The target is a BON domain-containing protein from Planctomycetales.

Target sequence: MPSSATLDQVQAHFRRSSYPQMAAYVADVDNGVVTLAGEAPTYYAKQVVQTIAARCPGVAHVANAVEVRSWR

Starting binder sequence: NASAAEVRRAADEVLDVLEELDPDIAKVGFENTTGWSPREKRQFKEELIDMVEKRDPRLAERMKRMSADDLLRALRERSAERIARRAAQ

The predicted pose of the binder on its target:
Amino acid sequence: MPSSATLDQVQAHFRRSSYPQMAAYVADVDNGVVTLAGEAPTYYAKQVVQTIAARCPGVAHVANAVEVRSWR
Amino acid sequence: NASAAEVRRAADEVLDVLEELDPDIAKVGFENTTGWSPREKRQFKEELIDMVEKRDPRLAERMKRMSADDLLRALRERSAERIARRAAQ
């Protein structure tokens, strides 16, 4: 039983969620730290991807570098 | 200006709306908002108001009278309490 999640495991976790398309935000997984990156249309979407990643077994920390492209 | 109690009540109502919109994301965390700029906080508040407005327009109106900082702080506190309560069963 691995103590830290792998990239493949985190991506599979997203694909099993209600938002499988958000797997695209997973940039890296290293030593239980998930790095999220890319651009989201809303701050709410940034929070959703944070929440899904944080729930993945073997994830100790989420480094959320997703940028919100809030066009006014 | 809304009192701290009014802001906390509004935050609970916002969390209820979010749970209704998508039960799978009912535990949306707000902890990462602590370091956001004032502009980022204001934009997120506007998004939350837009999401609430159709279901609870009176709540949306109350949210407009609150600072983004106060509302997000209350959301962080109230969401953390709900997460802790669920962990305790």
């Amino acid at each position: 039983m691995p103590s830290s999640a792998t990239l493949d495991q985190v991506q599979a976790h997203f694909r099993r969620s209600s938002y499988p398309q958000m797997a695209a935000y997973v940039a890296d997984v290293d030593n239980g730290v998930v790095t999220l990156a890319g651009e989201a249309p809303t701050y709410y979407a940034k929070q959703v991807v944070q929440t899904i990643a944080a729930r993945c077994p073997g994830v100790a920390h989420v480094a959320n570098a997703v940028e919100v492209r809030s066009w006014r | 200006n809304a009192s701290a109690a009014e802001v906390r009540r509004a935050a609970d109502e916002v969390l209820d709306v979010l749970e209704e919109l998508d039960p799978d994301i009912a535990k949306v965390g707000f902890e990462n908002t602590t370091g956001w700029s004032p502009r980022e906080k204001r934009q997120f508040k506007e998004e939350l108001i837009d999401m609430v407005e159709k279901r609870d327009p009176r709540l949306a109106e109350r949210m407009k009278r609150m600072s983004a900082d106060d509302l997000l702080r209350a959301l962080r506190e109230r969401s953390a309490e709900r997460i802790a309560r669920r962990a305790a069963q």

All structures and outcomes here were computed rather than measured, so real binding may differ.

The first mutant had methionine in place of the binder's Trp36 and tyrosine in place of Glu40. Judged against the starting design, its predicted hold on the target was looser. Trp36, in a loop, had rested against the target's Tyr43 and Gln47, while Glu40, on the third helix, also met Tyr43. The mutant could not be placed reliably on the target. Losing tryptophan's broad ring may have mattered, but the two edits could not be separated, and neither was kept.

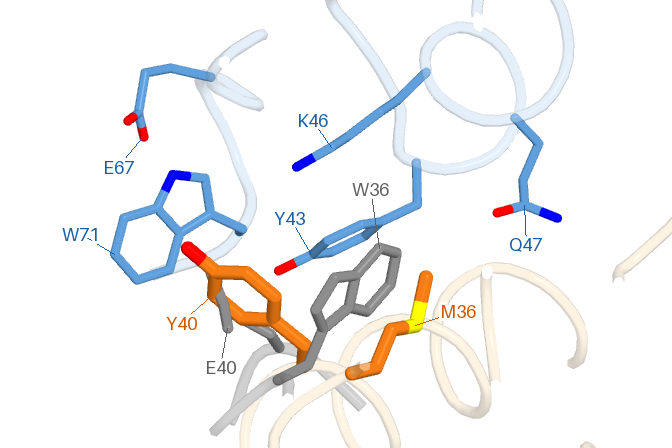
Methionine and tyrosine in place of Trp36 and Glu40 near the target's Tyr43, Lys46 and Gln47, with old side chains gray, new ones orange and target residues blue. Here and below, any dashes link polar atoms that lie close in one sampled model; only those that persist from model to model count as bonds in the text.

Two changes were made to the binder's third helix: lysine in place of Glu40 and leucine in place of Gln43. The predicted outcome was a decline in binding. Both original residues had lain against the target's Tyr43, and no dependable binding arrangement emerged without them. Either the charge reversal or the loss of a polar amide could have been responsible.

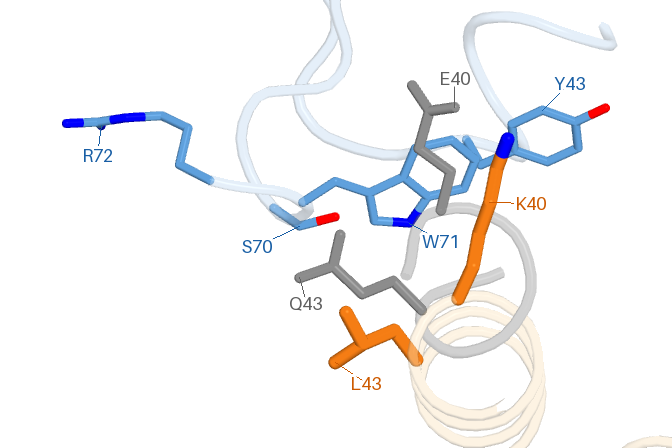
Lysine and leucine in place of Glu40 and Gln43, near the target's Tyr43 and Trp71.

Introducing threonine in place of the binder's Ile25 and proline in place of Glu46 gave a decline in computed binding. Ile25, on the second helix, had nestled against the target's Tyr19, Tyr44 and Val48, whereas Glu46 only grazed the target's Arg72. The mutant's position was uncertain. Threonine offers less nonpolar surface and proline could have disrupted the third helix, so either was a plausible cause.

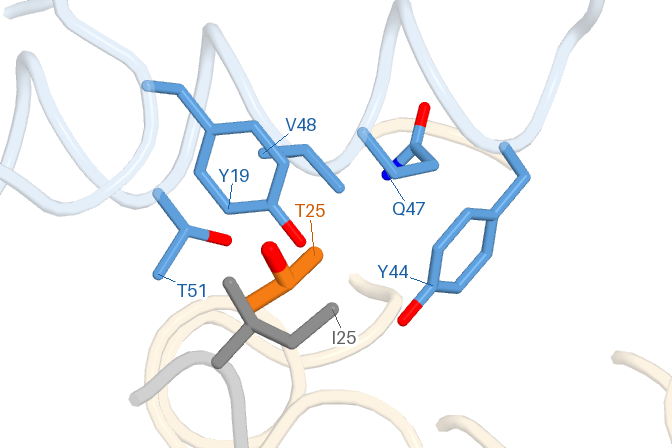
Threonine in place of Ile25, overlaid on the earlier pose beside the target's Tyr19, Tyr44 and Val48.

The mutant with alanine in place of Val28 and serine in place of Glu47 was predicted to be a worse binder than the running best, still the starting design. The binder's Val28 had touched the target's Tyr44. Its Glu47 had lain against the target's Thr42 and Tyr43 and hydrogen-bonded to the backbone of Tyr43 and Tyr44. A carboxylate suits such backbone groups at the start of a helix, and serine was probably too short to reach them. With both side chains trimmed and no clear placement, however, the blame could not be assigned.

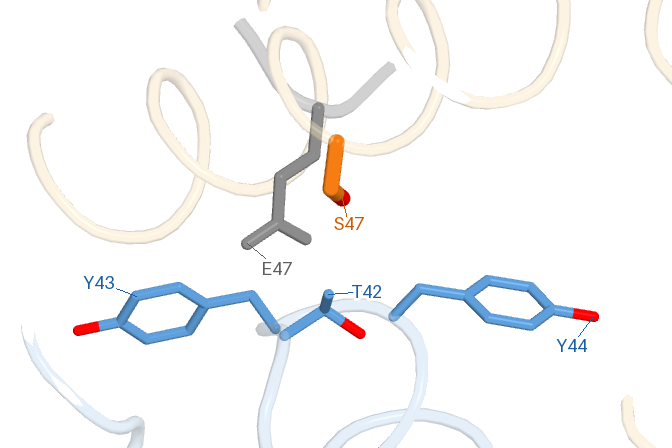
Serine in place of Glu47, beside the target's Thr42, Tyr43 and Tyr44.

Carrying isoleucine in place of Met51, the binder was expected to bind about as well as the running best. Both side chains reached from the third helix to the target's Tyr44, suggesting that either hydrophobic shape would serve. Methionine was retained.

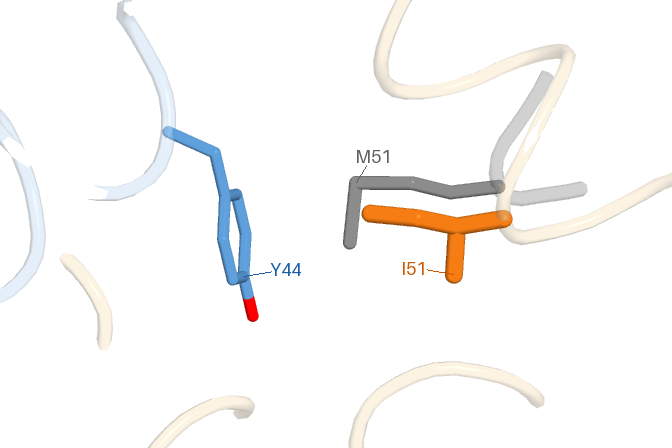
Isoleucine in place of Met51, beside the target's Tyr44.

Lysine in place of the binder's Arg39 and asparagine in place of Glu40 were tried together, and predicted binding rose sharply. Position 39 made no consistent contact with the target before or after. Asn40 stayed against the target's Tyr43 and added a hydrogen bond to it, which made this small amide the likelier contributor, although it was not tested alone.

Elsewhere, the backbone of the binder's Ile25 gained a hydrogen bond to the target's Arg55, and the binder's Phe44 lost touch with the target's Tyr44. The binder's Lys27 no longer lay close to the like-charged Arg55, but its Arg86 now did. This mutant became the running best, with both edits carried forward.

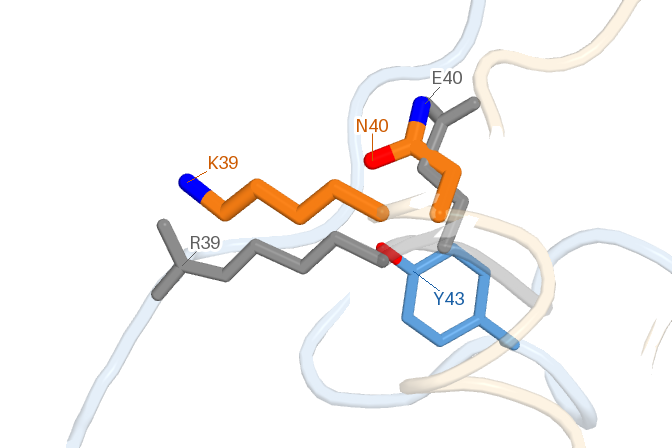
Lysine and asparagine in place of Arg39 and Glu40, with the target's Tyr43.

Judged against this new running best, the mutant with glutamate in place of Ile25 and glutamine in place of Trp36 had a far looser predicted hold. The binder's Ile25 had sat among the target's Tyr19, Val48, Thr51 and Ile52, and its Trp36 had covered the target's Tyr43, Lys46 and Gln47. No convincing complex was found. A charge in a largely nonpolar patch and the loss of a large ring could each have been costly.

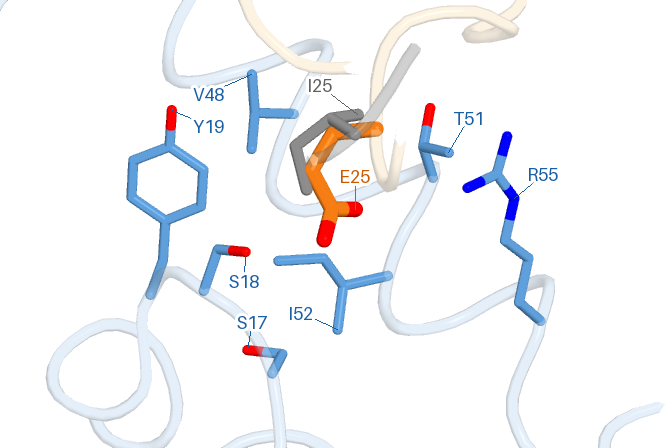
Glutamate in place of Ile25, near the target's Tyr19, Val48, Thr51 and Ile52.

A change was made to the binder's loop: threonine in place of Phe30. The outcome was a steep decline in predicted binding. Phe30 had only brushed the target's Gln47, yet the mutant could not be positioned with any certainty. That light contact did not explain the loss; perhaps the ring helped to hold the loop in shape.

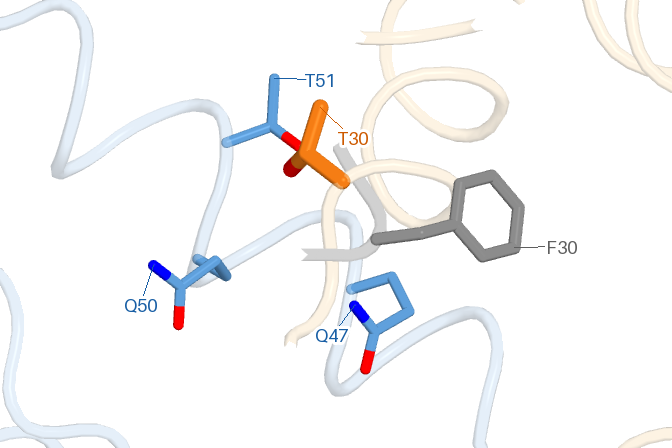
Threonine in place of Phe30, overlaid on the earlier pose near the target's Gln47, Gln50 and Thr51.

Introducing phenylalanine in place of the binder's Asn32 and leucine in place of Phe44 gave a large drop in modelled binding. Asn32 had hydrogen-bonded to the target's Gln47 and touched Gln50, while Phe44 had leaned on the target's Tyr43 and Gln47. The mutant docked differently. Its Phe32 lay among the target's Tyr19, Met22, Tyr44, Ala45 and Val48, with a backbone hydrogen bond to Thr42, and its Leu44 made no lasting contact. The new hydrophobic contacts apparently did not compensate for the arrangement that was lost.

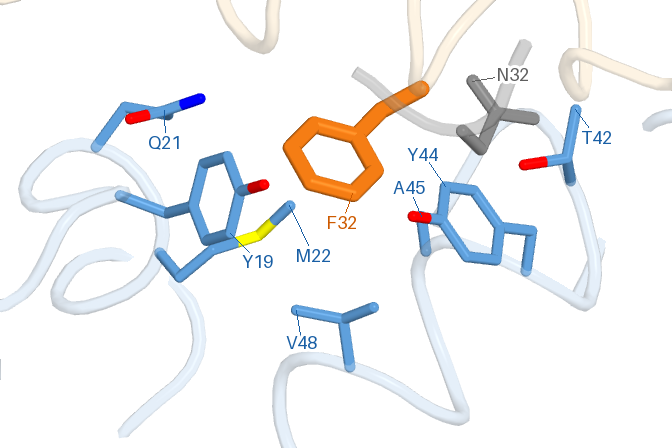
Phenylalanine in place of Asn32 near the target's Tyr19, Met22, Tyr44 and Val48, with the old binder overlaid on the new pose.

The mutant with valine in place of Ile25 was predicted to be a much worse binder than the running best. Valine kept contact with the target's Val48 and met Tyr44, but lost Tyr19, Thr51, Ile52 and the backbone hydrogen bond to Arg55. Since this lone edit removed just one carbon, the position seemed to need isoleucine's size as well as its hydrophobicity. The earlier threonine and glutamate mutants fitted that reading.

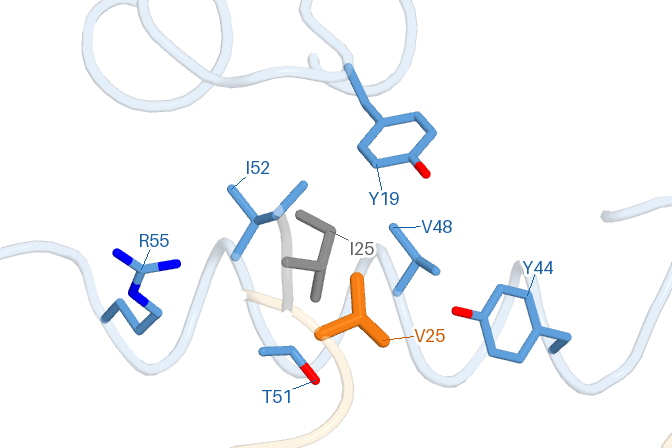
Valine in place of Ile25, with the target's Tyr19, Tyr44, Val48, Thr51, Ile52 and Arg55.

Carrying glycine in place of Glu31, the binder was expected to bind more strongly than the running best. This loop position gave up a hydrogen bond to the target's Gln50 and made one through its backbone to Gln47. The binder also shifted. Its Asp24 lost a hydrogen bond to the target's Ser18 and settled against Tyr19, while its Ile25 left the target's Val48 and Ile52, met Tyr44 and formed a backbone hydrogen bond to Tyr19. Glycine's flexibility may have let the loop fit more closely. The edit was carried forward in the new running best.

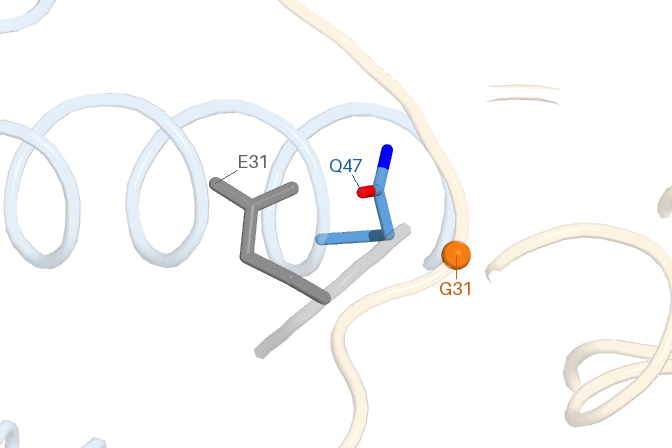
Glycine in place of Glu31 beside the target's Gln47, with the old binder overlaid on the new pose.

Glutamine was tried in place of the binder's Phe30, and computed binding fell steeply. In the shifted running best, the ring had lain against the target's Tyr44 and Gln47; without it, the binder's placement was doubtful. Two polar replacements had now fared badly, suggesting that a large nonpolar group was needed for contact, for loop shape, or for both.

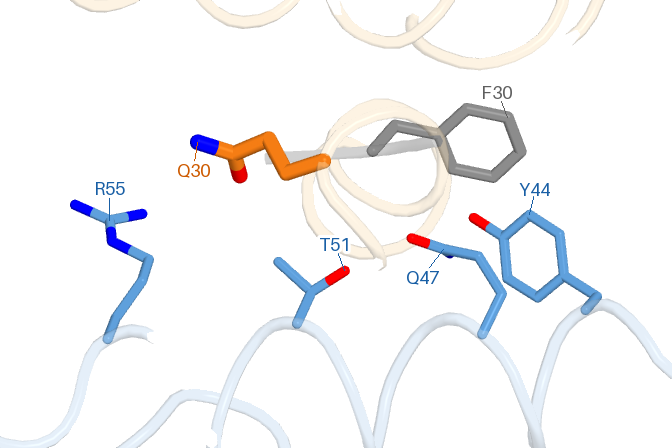
Glutamine in place of Phe30, overlaid on the earlier pose near the target's Tyr44 and Gln47.

Judged against the running best, the mutant with glycine in place of the binder's Gln43 had a predicted hold neither firmer nor looser. Glutamine had touched and hydrogen-bonded to the target's Tyr43, which glycine hardly reached. The hydrogen bonds from the binder's Asn40 to Tyr43 and from its Ile25 backbone to Tyr19 also disappeared. These losses left the unchanged outcome unexplained, and cautioned against treating any one hydrogen bond as essential. Glutamine stayed.

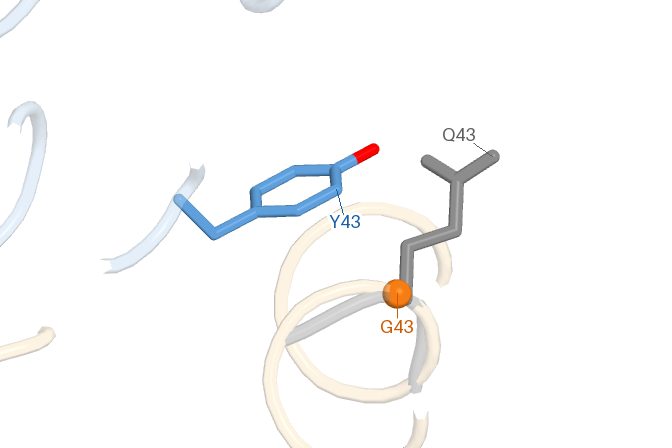
Glycine in place of the binder's Gln43, beside the target's Tyr43.

A change was made to the third helix: serine in place of the binder's Phe44. The predicted outcome was a large decline in binding. The ring had contacted the target's Tyr43, Tyr44 and Gln47, and the mutant found no well-defined position. A small hydroxyl side chain presumably could not fill that aromatic surface. Leucine had also lost these kinds of contact, though alongside another edit.

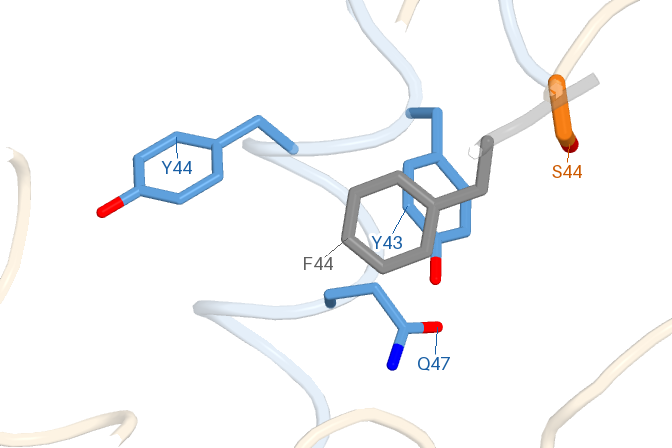
Serine in place of the binder's Phe44, with the target's Tyr43, Tyr44 and Gln47.

Introducing glutamine in place of the binder's Glu47 and aspartate in place of Met51 gave a severe decline in modelled binding, with no trustworthy placement. The first edit removed the charge from a group hydrogen-bonded to the backbone of the target's Tyr43 and Tyr44. The second put a charge where methionine had met the Tyr44 ring. Either could have done the damage.

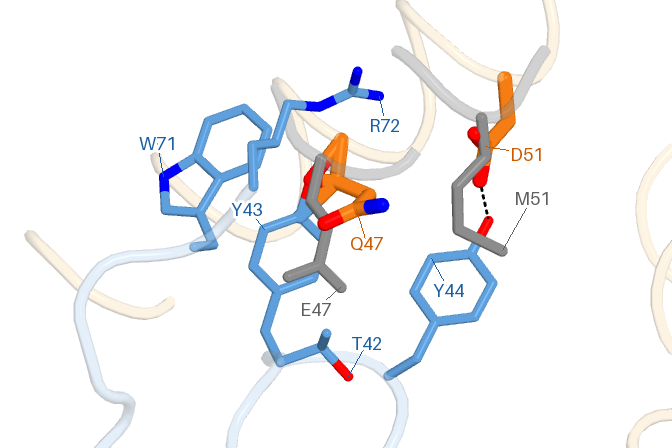
Glutamine and aspartate in place of Glu47 and Met51, near the target's Thr42, Tyr43 and Tyr44.

The mutant with tyrosine in place of Asn40 was predicted to be a far worse binder than the running best. Tyrosine still touched the target's Tyr43 but made no hydrogen bond to it. Because the glycine mutant at binder position 43 had lost that bond without penalty, the ring's bulk may have been the greater problem.

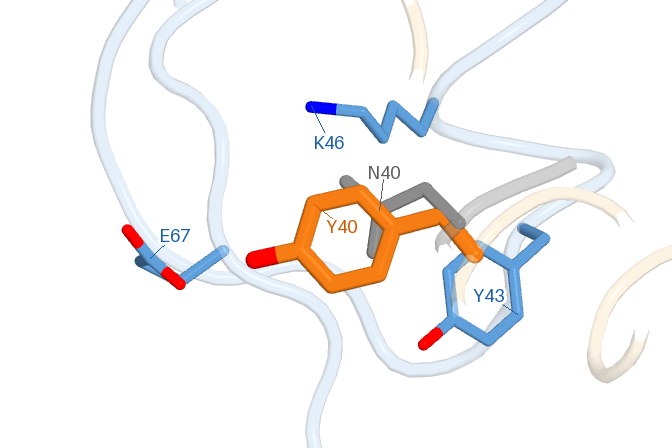
Tyrosine in place of Asn40, near the target's Tyr43, Lys46 and Glu67.

The best design overall therefore had glycine in place of Glu31, lysine in place of Arg39 and asparagine in place of Glu40. It was predicted to bind far better than the start, through a confidently modelled interface.

Final binder sequence: NASAAEVRRAADEVLDVLEELDPDIAKVGFGNTTGWSPKNKRQFKEELIDMVEKRDPRLAERMKRMSADDLLRALRERSAERIARRAAQ

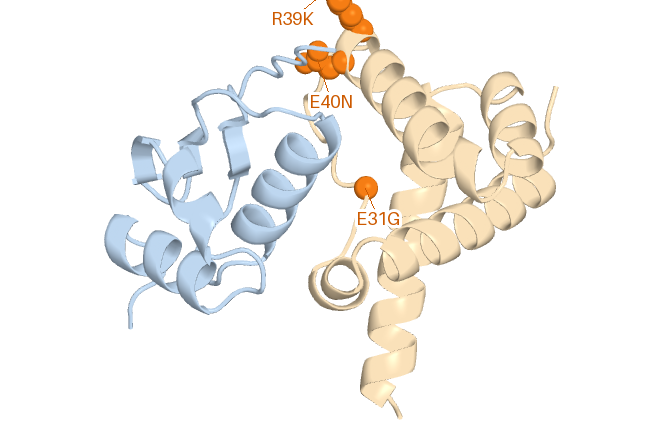
The final complex, with the target pale blue, the binder pale orange and the side chains that differ from the start as orange spheres.

The predictions favored a binder that covered the target's Tyr19, Tyr43, Tyr44 and Gln47 with well-fitted nonpolar side chains. Single edits argued most clearly for isoleucine at binder position 25 and phenylalanine at 30 and 44. Binder position 51 accepted methionine or isoleucine against Tyr44. The binder's Trp36, spread over the target's Tyr43, Lys46 and Gln47, and its Val28, finally against Tyr19, Thr51 and Ile52, also looked worth keeping, though each was edited only as part of a pair.

Around these, the predictions favored glycine at binder position 31 and asparagine at 40, while 43 tolerated losing its side chain. Paired edits gave weaker support to the binder's Glu47, which held the target's backbone at Tyr43 and Tyr44, and to its Asn32, beside the target's Gln47 and Gln50. The changes to avoid, by these predictions, were smaller or polar residues at binder positions 25, 30 and 44, a bulky ring at 40, and possibly a neutral residue at 47 or a charged one at 51.